Researcher: The target is a bacterial MoaD/ThiS family protein, with the sequence MNVKIKLFQDYKQYHDTPEYELELPAGTTAGEIVRQLGIKGPELAYLILILKGKRVYEEYVLQDGDELVFAAPIGGG

The starting antibody Fv, numbered sequentially along each chain, is VH: EVKLVESGGGLVAPGGSLKLSCAASGFTLSVSVMSWVRQTPEKRLEWVAYILGLTGKIYYPDTVKGRFTISRDNAKNTLYLQMSSLKSEDTAIYYCIRDTWTSTYWGQGTTLTVSS VL: DVLMTQTPLSLPVSLGDQASISCRSSQTLVYSKGKADLEWYLQKPGQSPKLLIYRASNRASGVPDRFSGSGSGTDFTLKISRVEAEDLGVYYCFQDYDPPLTFGGGTKLEIK

Predicted structure:
Amino acid sequence: MNVKIKLFQDYKQYHDTPEYELELPAGTTAGEIVRQLGIKGPELAYLILILKGKRVYEEYVLQDGDELVFAAPIGGG
Amino acid sequence: EVKLVESGGGLVAPGGSLKLSCAASGFTLSVSVMSWVRQTPEKRLEWVAYILGLTGKIYYPDTVKGRFTISRDNAKNTLYLQMSSLKSEDTAIYYCIRDTWTSTYWGQGTTLTVSS
Amino acid sequence: DVLMTQTPLSLPVSLGDQASISCRSSQTLVYSKGKADLEWYLQKPGQSPKLLIYRASNRASGVPDRFSGSGSGTDFTLKISRVEAEDLGVYYCFQDYDPPLTFGGGTKLEIK
Repeated sequence: MNVKIKLFQDYKQYHDTPEYELELPAGTTAGEIVRQLGIKGPELAYLILILKGKRVYEEYVLQDGDELVFAAPIGGG
Repeated sequence: EVKLVESGGGLVAPGGSLKLSCAASGFTLSVSVMSWVRQTPEKRLEWVAYILGLTGKIYYPDTVKGRFTISRDNAKNTLYLQMSSLKSEDTAIYYCIRDTWTSTYWGQGTTLTVSS
Repeated sequence: DVLMTQTPLSLPVSLGDQASISCRSSQTLVYSKGKADLEWYLQKPGQSPKLLIYRASNRASGVPDRFSGSGSGTDFTLKISRVEAEDLGVYYCFQDYDPPLTFGGGTKLEIK
């Protein structure tokens, strides 16, 4: 399946381009992407995952054509 | 089936070099988080390196930084650990590990002995 | 560096006993409410370590339900409700939250 990844704010440091596509096995969760990007410590603790304008969590099973957004809370900045 | 087979261990004098290999099958190494972990003769487990699948970014603890290099050959689906300036404290069984969100897969290990 | 301290170092048991192994980290491993990057491994004699518990409380595939993990913050526990002969070996906790990634020193589960 194909999933688009969008990295905002400090999460852009985790990939050469802020947007890219991945071909993933069926059943891959959002948490697997977080782990593969190497997001750890406080940046993991503040991370918000967004899909279709709604927050999702690491247990969310990705579907073909999903766009998964990585962002931090605004207002602490 | 996920399978990891380490090779390349042996006996090396202090200051020497050695390259370990890990042949991977049943998954695509280039999009996986891969690690090396070693087990000392005292049975302590120590993380040695990891490489991120998506970006290829690499991390080492200070104990091996500058002496060890993790790398991969995506065409051969093989992970490597190049070791140099070896010390007696590097003596261990070296395990190749695939890390996923819900599991880890370990090879059988390959043994490095650093002795004069 | 996150120091991982396991107690006890050795845990002699009889088959059928409940066993409890403690792991304490020098800093929090919690990254989200109810979620911590703490793993438990079992290394049986002559084998490589195998994952039992991930993210503090989730059993890995194929792990019997007599194994349970709990804890939060800096204090974590692995429990075995009824020890079987196949459970003997060395148990390690591991943090995958803050590099350098670190293991506890191990707890040997052995027959009295």

Modeller: All structures and outcomes here are computed from models of the interface, and none is measured by experiment.

Researcher: What does VH D99R + VL D96Y do, in CDR-H3 and CDR-L3?

Modeller: It comes out far behind in the prediction. In the parent, both aspartates form salt bridges with the target's R35, and VL D96 also pairs with its K40. The variant has no reliable pose. Removing both acids and adding a positive charge near R35 is a likely cause, though the edits cannot be judged separately.

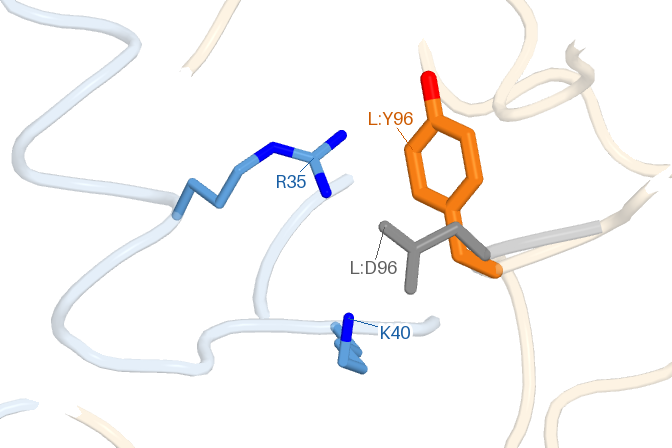
VL D96Y laid onto the parent's pose near target R35 and K40, with the old side chain gray, the new one orange and target residues blue. These views use one predicted model apiece and draw its polar contacts as dashes; the discussion ignores those that don't recur across predictions.

Researcher: And VH D99T + VL Y31D?

Modeller: Predicted binding is weaker, and the pose is again uncertain. VH D99 gives up its charge. In CDR-L1, VL Y31 lies against the target's L44, A45 and E58 and hydrogen-bonds to E58, which an aspartate might instead repel. Either edit could be responsible.

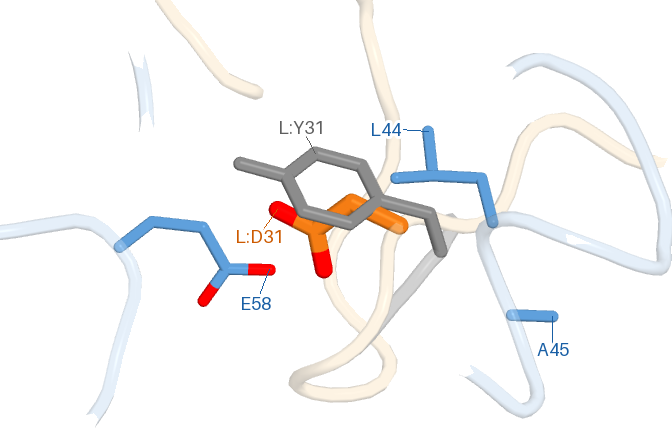
VL Y31D with target L44, A45 and E58.

Researcher: How does VH V31T fare, in CDR-H1?

Modeller: It comes out ahead in the prediction and becomes the parent. Threonine keeps valine's backbone hydrogen bond to the target's Q36. Elsewhere, VH L52 reaches target L37 and VL L101 reaches target K40, but nothing at the edited position explains the gain.

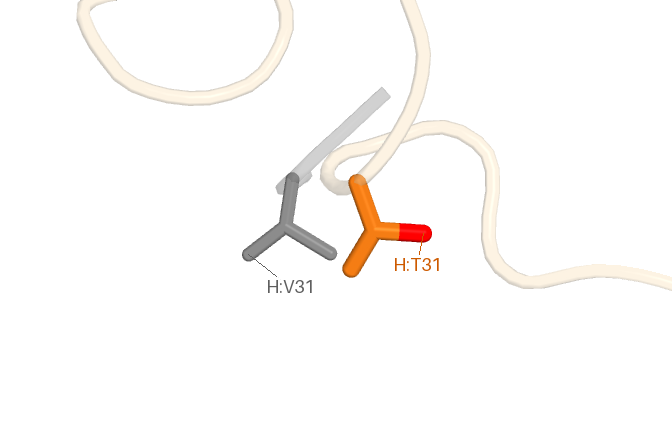
VH V31T, with no target residue close enough to be drawn.

Researcher: What about the same substitution nearby, VH V33T?

Modeller: The prediction is about level, so the parent stays. Valine rests against the target's R35 and Q36, whereas threonine hydrogen-bonds to Q36. VH T31 loses its own bond to Q36 while CDR-H3 gains contacts, so the changes may cancel.

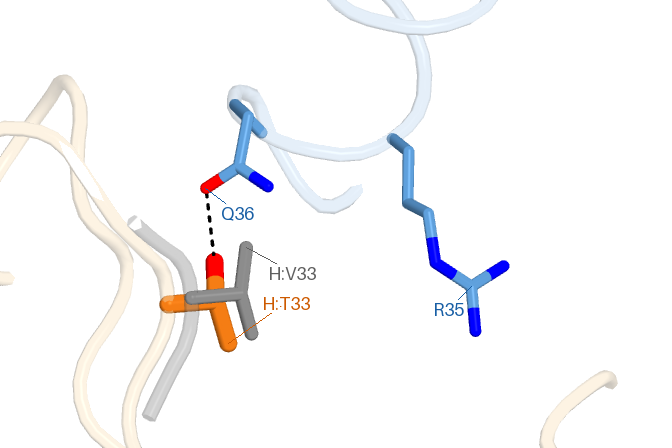
VH V33T with target R35 and Q36.

Researcher: What happens with VH T100S + VL Y31W?

Modeller: This variant is inferior by the score. In the parent, VH T100 of CDR-H3 only grazes the target's E32 and R35, while VL Y31 both packs and hydrogen-bonds. Without a dependable pose, the new contacts are unknown.

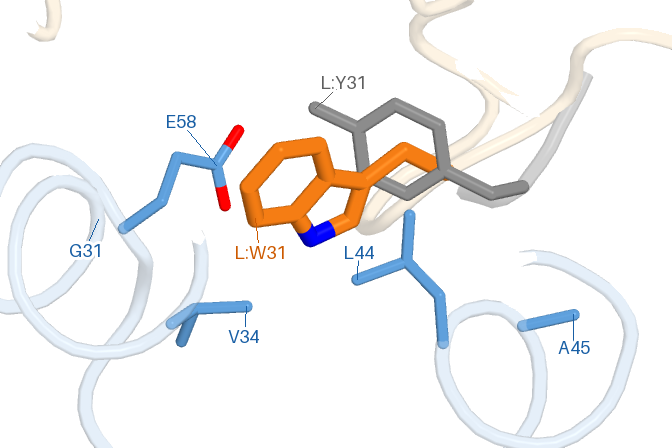
VL Y31W with target G31, V34, L44, A45 and E58.

Researcher: And VL Y31W alone?

Modeller: It falls behind in the prediction. Tryptophan still lies against the target's L44 and E58, but loses the A45 contact and the hydrogen bond to E58. Tyrosine's size and hydroxyl seem better suited to this partly nonpolar, partly acidic patch.

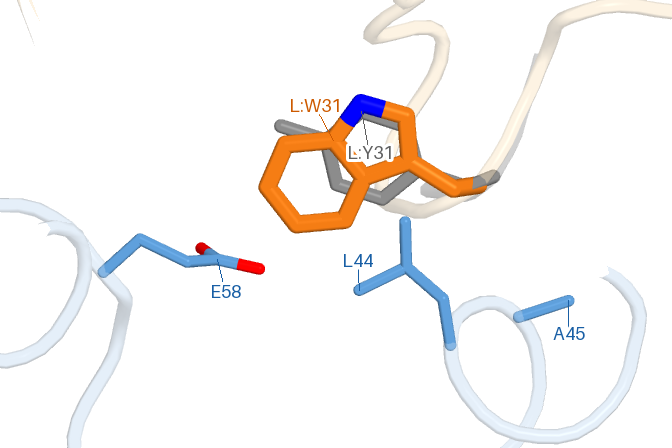
VL Y31W with target L44, A45 and E58.

Researcher: What does VH W101Y do in CDR-H3?

Modeller: Predicted binding is essentially unchanged, and the parent keeps tryptophan. Both rings cover the target's G31, E32 and E58. Tyrosine adds a hydrogen bond to E58, perhaps offset by looser packing around target R35.

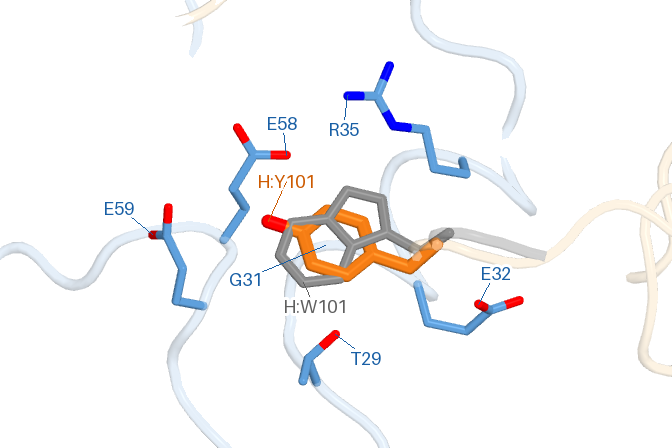
VH W101Y with target G31, E32, R35 and E58.

Researcher: How about VH L52G, in CDR-H2?

Modeller: Predicted binding is much stronger, and this becomes the parent. Leucine sits against the target's L37 and G38, while glycine hardly touches anything. However, VH G53 now forms a backbone-to-backbone hydrogen bond with target Q36, and VH Y50 and VH L54 reach target G38 and H15, respectively. A few other contacts go, but removing the side chain apparently lets the loop settle closer.

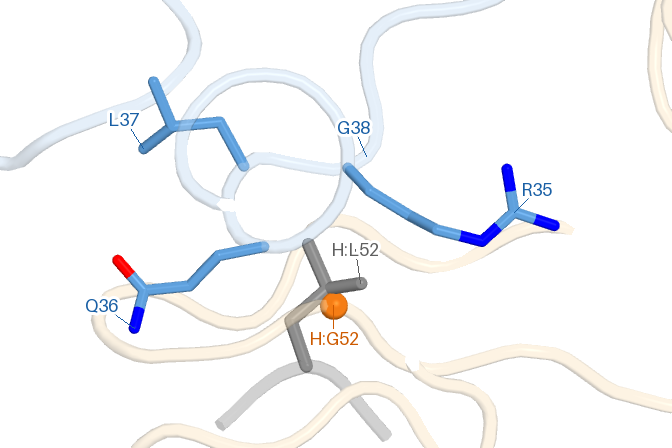
VH L52G with target R35, Q36, L37 and G38.

Researcher: What comes of VL P99W, in CDR-L3?

Modeller: By the score it is far inferior. Proline rests against the target's K40. Tryptophan keeps that contact and hydrogen-bonds to the target's G38 backbone, but VH Y50 loses K40 and VH G53 loses its bond to target Q36. The large ring probably displaces CDR-H2.

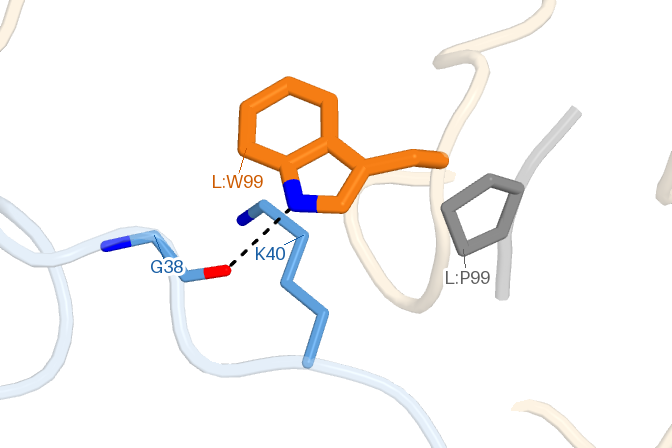
VL P99W with target G38 and K40.

Researcher: How does VH T100S + VL Y31W do on this parent?

Modeller: It lands far behind in the prediction. Here VH T100 has a backbone hydrogen bond to the target's R35, which serine loses. Tryptophan reaches target V34 but again gives up A45 and the hydrogen bond to E58. VL K35 also loses its salt bridges to target E58 and E59. Each edit's share is unclear.

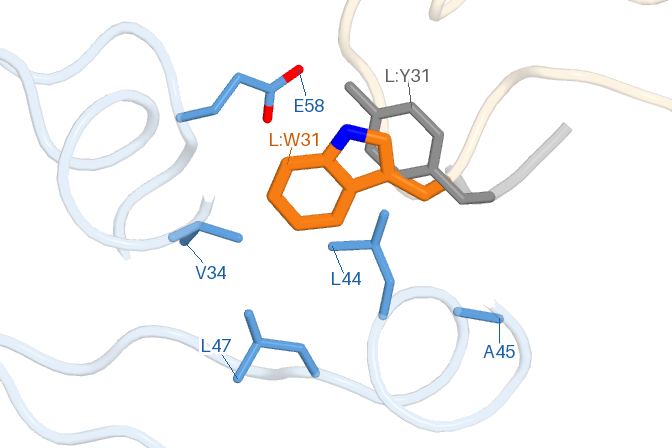
VL Y31W with target V34, L44, A45, L47 and E58.

Researcher: And VH W101Y + VL Y31W?

Modeller: Predicted binding is much weaker. The tyrosine at VH 101 keeps the target's G31 and E32 but loses R35 and E58, and the tryptophan at VL 31 lacks the hydrogen bond to E58. Both rings border E58, so the swaps may interfere with each other.

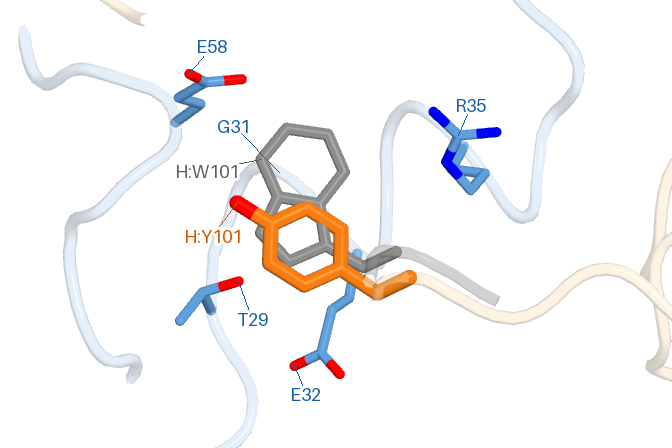
VH W101Y with target G31, E32, R35 and E58.

Researcher: What about VH T31I + VH L54I?

Modeller: The pair is inferior by the score. VH 31 loses its backbone hydrogen bond to the target's Q36. At VH 54 in CDR-H2, isoleucine keeps target L22 and Q36 and gains L37, but no longer reaches H15 and Y20. Leucine's shape may fit better, although neither edit is isolated.

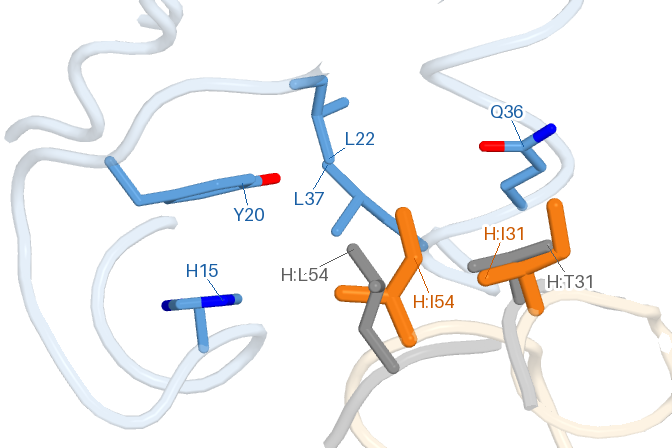
VH T31I + VH L54I with target H15, Y20, L22, Q36 and L37.

Researcher: What does VH T100I do?

Modeller: It comes out behind in the prediction. Threonine's backbone hydrogen bond to the target's R35 disappears, and isoleucine finds no lasting contact. CDR-H2 also loses contacts, despite new salt bridges from VL. Since the lost bond involves the backbone, the side chain presumably matters by positioning the loop.

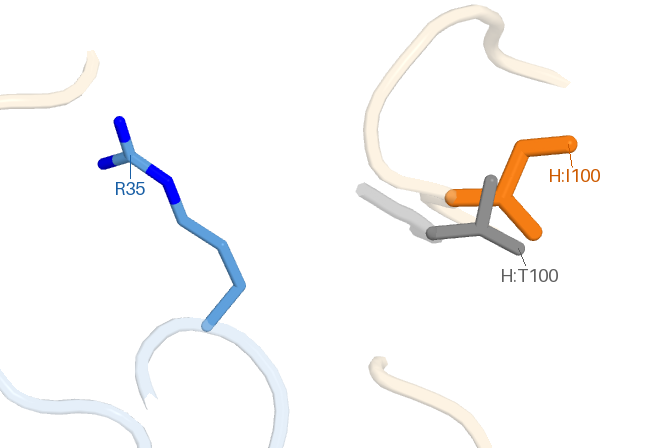
VH T100I with target R35.

Researcher: And VH W101Y by itself on this parent?

Modeller: It ties with the parent in the prediction and is not carried forward. Tyrosine keeps the packing against the target's G31, E32 and R35, and trades packing on E58 for a hydrogen bond. Either ring seems to serve.

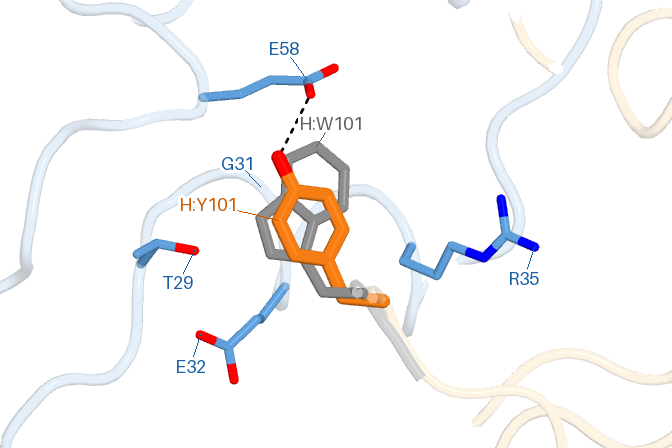
VH W101Y with target G31, E32, R35 and E58.

Researcher: How does VH Y59F fare, in CDR-H2?

Modeller: Predicted binding is far weaker. Tyrosine hydrogen-bonds to the target's G38 backbone and lies against its K40. Phenylalanine, lacking only the hydroxyl, scarcely touches either, and VH L54 and VH T55 lose contacts too. That hydroxyl appears to anchor the loop.

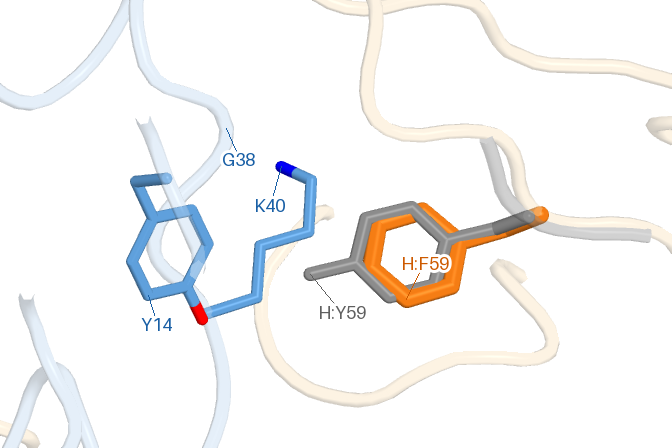
VH Y59F with target Y14, G38 and K40.

Researcher: What about VH Y50L + VL D96N?

Modeller: This variant is superior by the score and becomes the parent. In CDR-H2, leucine gives up most of tyrosine's packing on the target's G38 and K40. Asparagine loses the salt bridges to target R35 and K40 but hydrogen-bonds to K40 through both side chain and backbone. VL D37 now pairs with R35, which may compensate. The contacts do not clearly explain the gain, and neither edit alone can be credited.

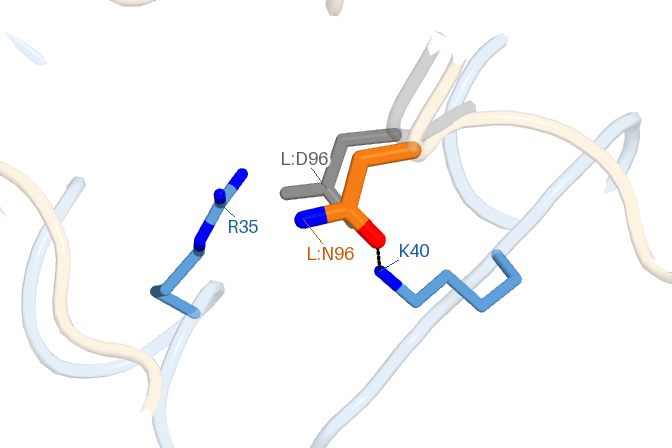
VL D96N with target R35 and K40.

Researcher: And VH Y59L?

Modeller: It trails the parent in the prediction. Tyrosine here hydrogen-bonds to the target's Y14 and G38 backbone and packs against its K40, whereas leucine holds no stable contact. As with phenylalanine, the missing hydroxyl is a plausible cause.

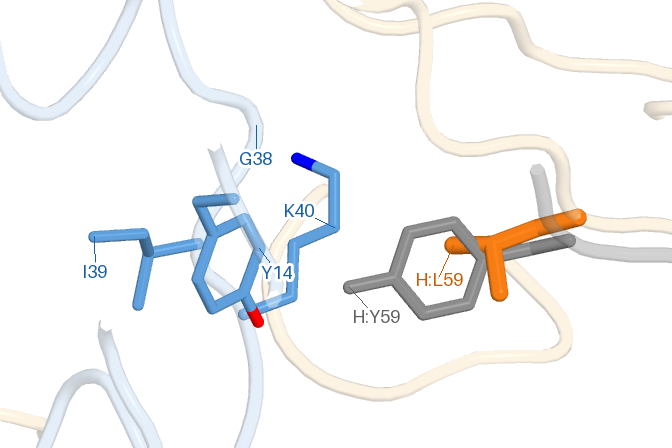
VH Y59L with target Y14, G38, I39 and K40.

Researcher: What does VH G52Y do?

Modeller: It comes out far behind in the prediction. Glycine only brushes the target's Q36 and L37. Tyrosine packs against target G38, but VH T31, VH V33 and VH G53 all lose their hold on Q36. Like leucine, it probably props the loop away from the target.

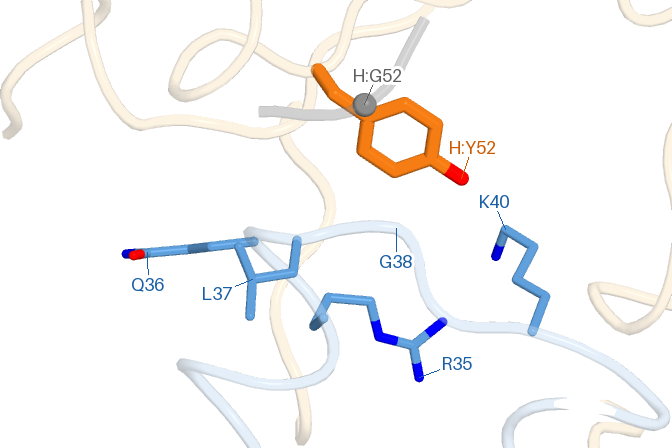
VH G52Y with target R35, Q36, L37, G38 and K40.

Researcher: Which design is best overall?

Modeller: The one carrying VH V31T + VH Y50L + VH L52G + VL D96N. It has a confidently modelled interface and much stronger predicted binding than the start.

Its sequence is VH: EVKLVESGGGLVAPGGSLKLSCAASGFTLSTSVMSWVRQTPEKRLEWVALIGGLTGKIYYPDTVKGRFTISRDNAKNTLYLQMSSLKSEDTAIYYCIRDTWTSTYWGQGTTLTVSS VL: DVLMTQTPLSLPVSLGDQASISCRSSQTLVYSKGKADLEWYLQKPGQSPKLLIYRASNRASGVPDRFSGSGSGTDFTLKISRVEAEDLGVYYCFQNYDPPLTFGGGTKLEIK

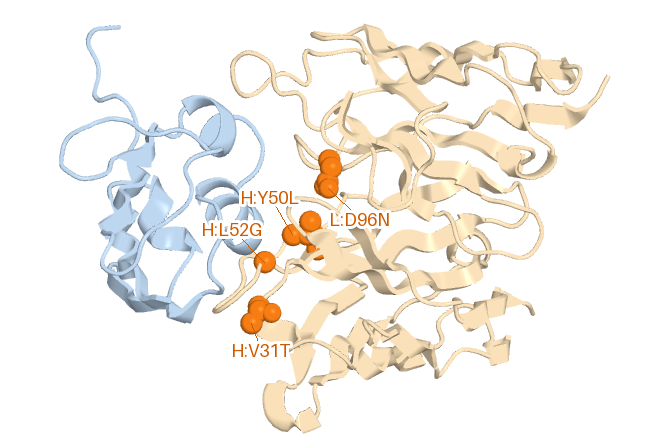
The final complex, with the target pale blue, the binder pale orange and side chains that differ from the start as orange spheres.

Researcher: So what does this target want from a binder?

Modeller: The predictions favor a close backbone approach to the target's Q36, with glycine at VH 52 and threonine at VH 31, and leucine at VH 54 against target H15, Y20 and L22. They favor tyrosine at VH 59, bonding to target Y14 and G38, and at VL 31, spanning target L44, A45 and E58. VH 101 accepts either tryptophan or tyrosine over target G31 and E32.

In the best model, target R35 meets the acids VH D99, VL D37 and VL E39, plus the backbone of VH T100. Target K40 meets VL P99 and VL N96, a neutral polar residue that works alongside VH L50.

The predictions disfavor bulk at VH 52 or VL 99, tryptophan at VL 31, isoleucine at VH 100 and losing the hydroxyl at VH 59. Replacing VH D99 also looks risky, though that evidence comes only from paired edits.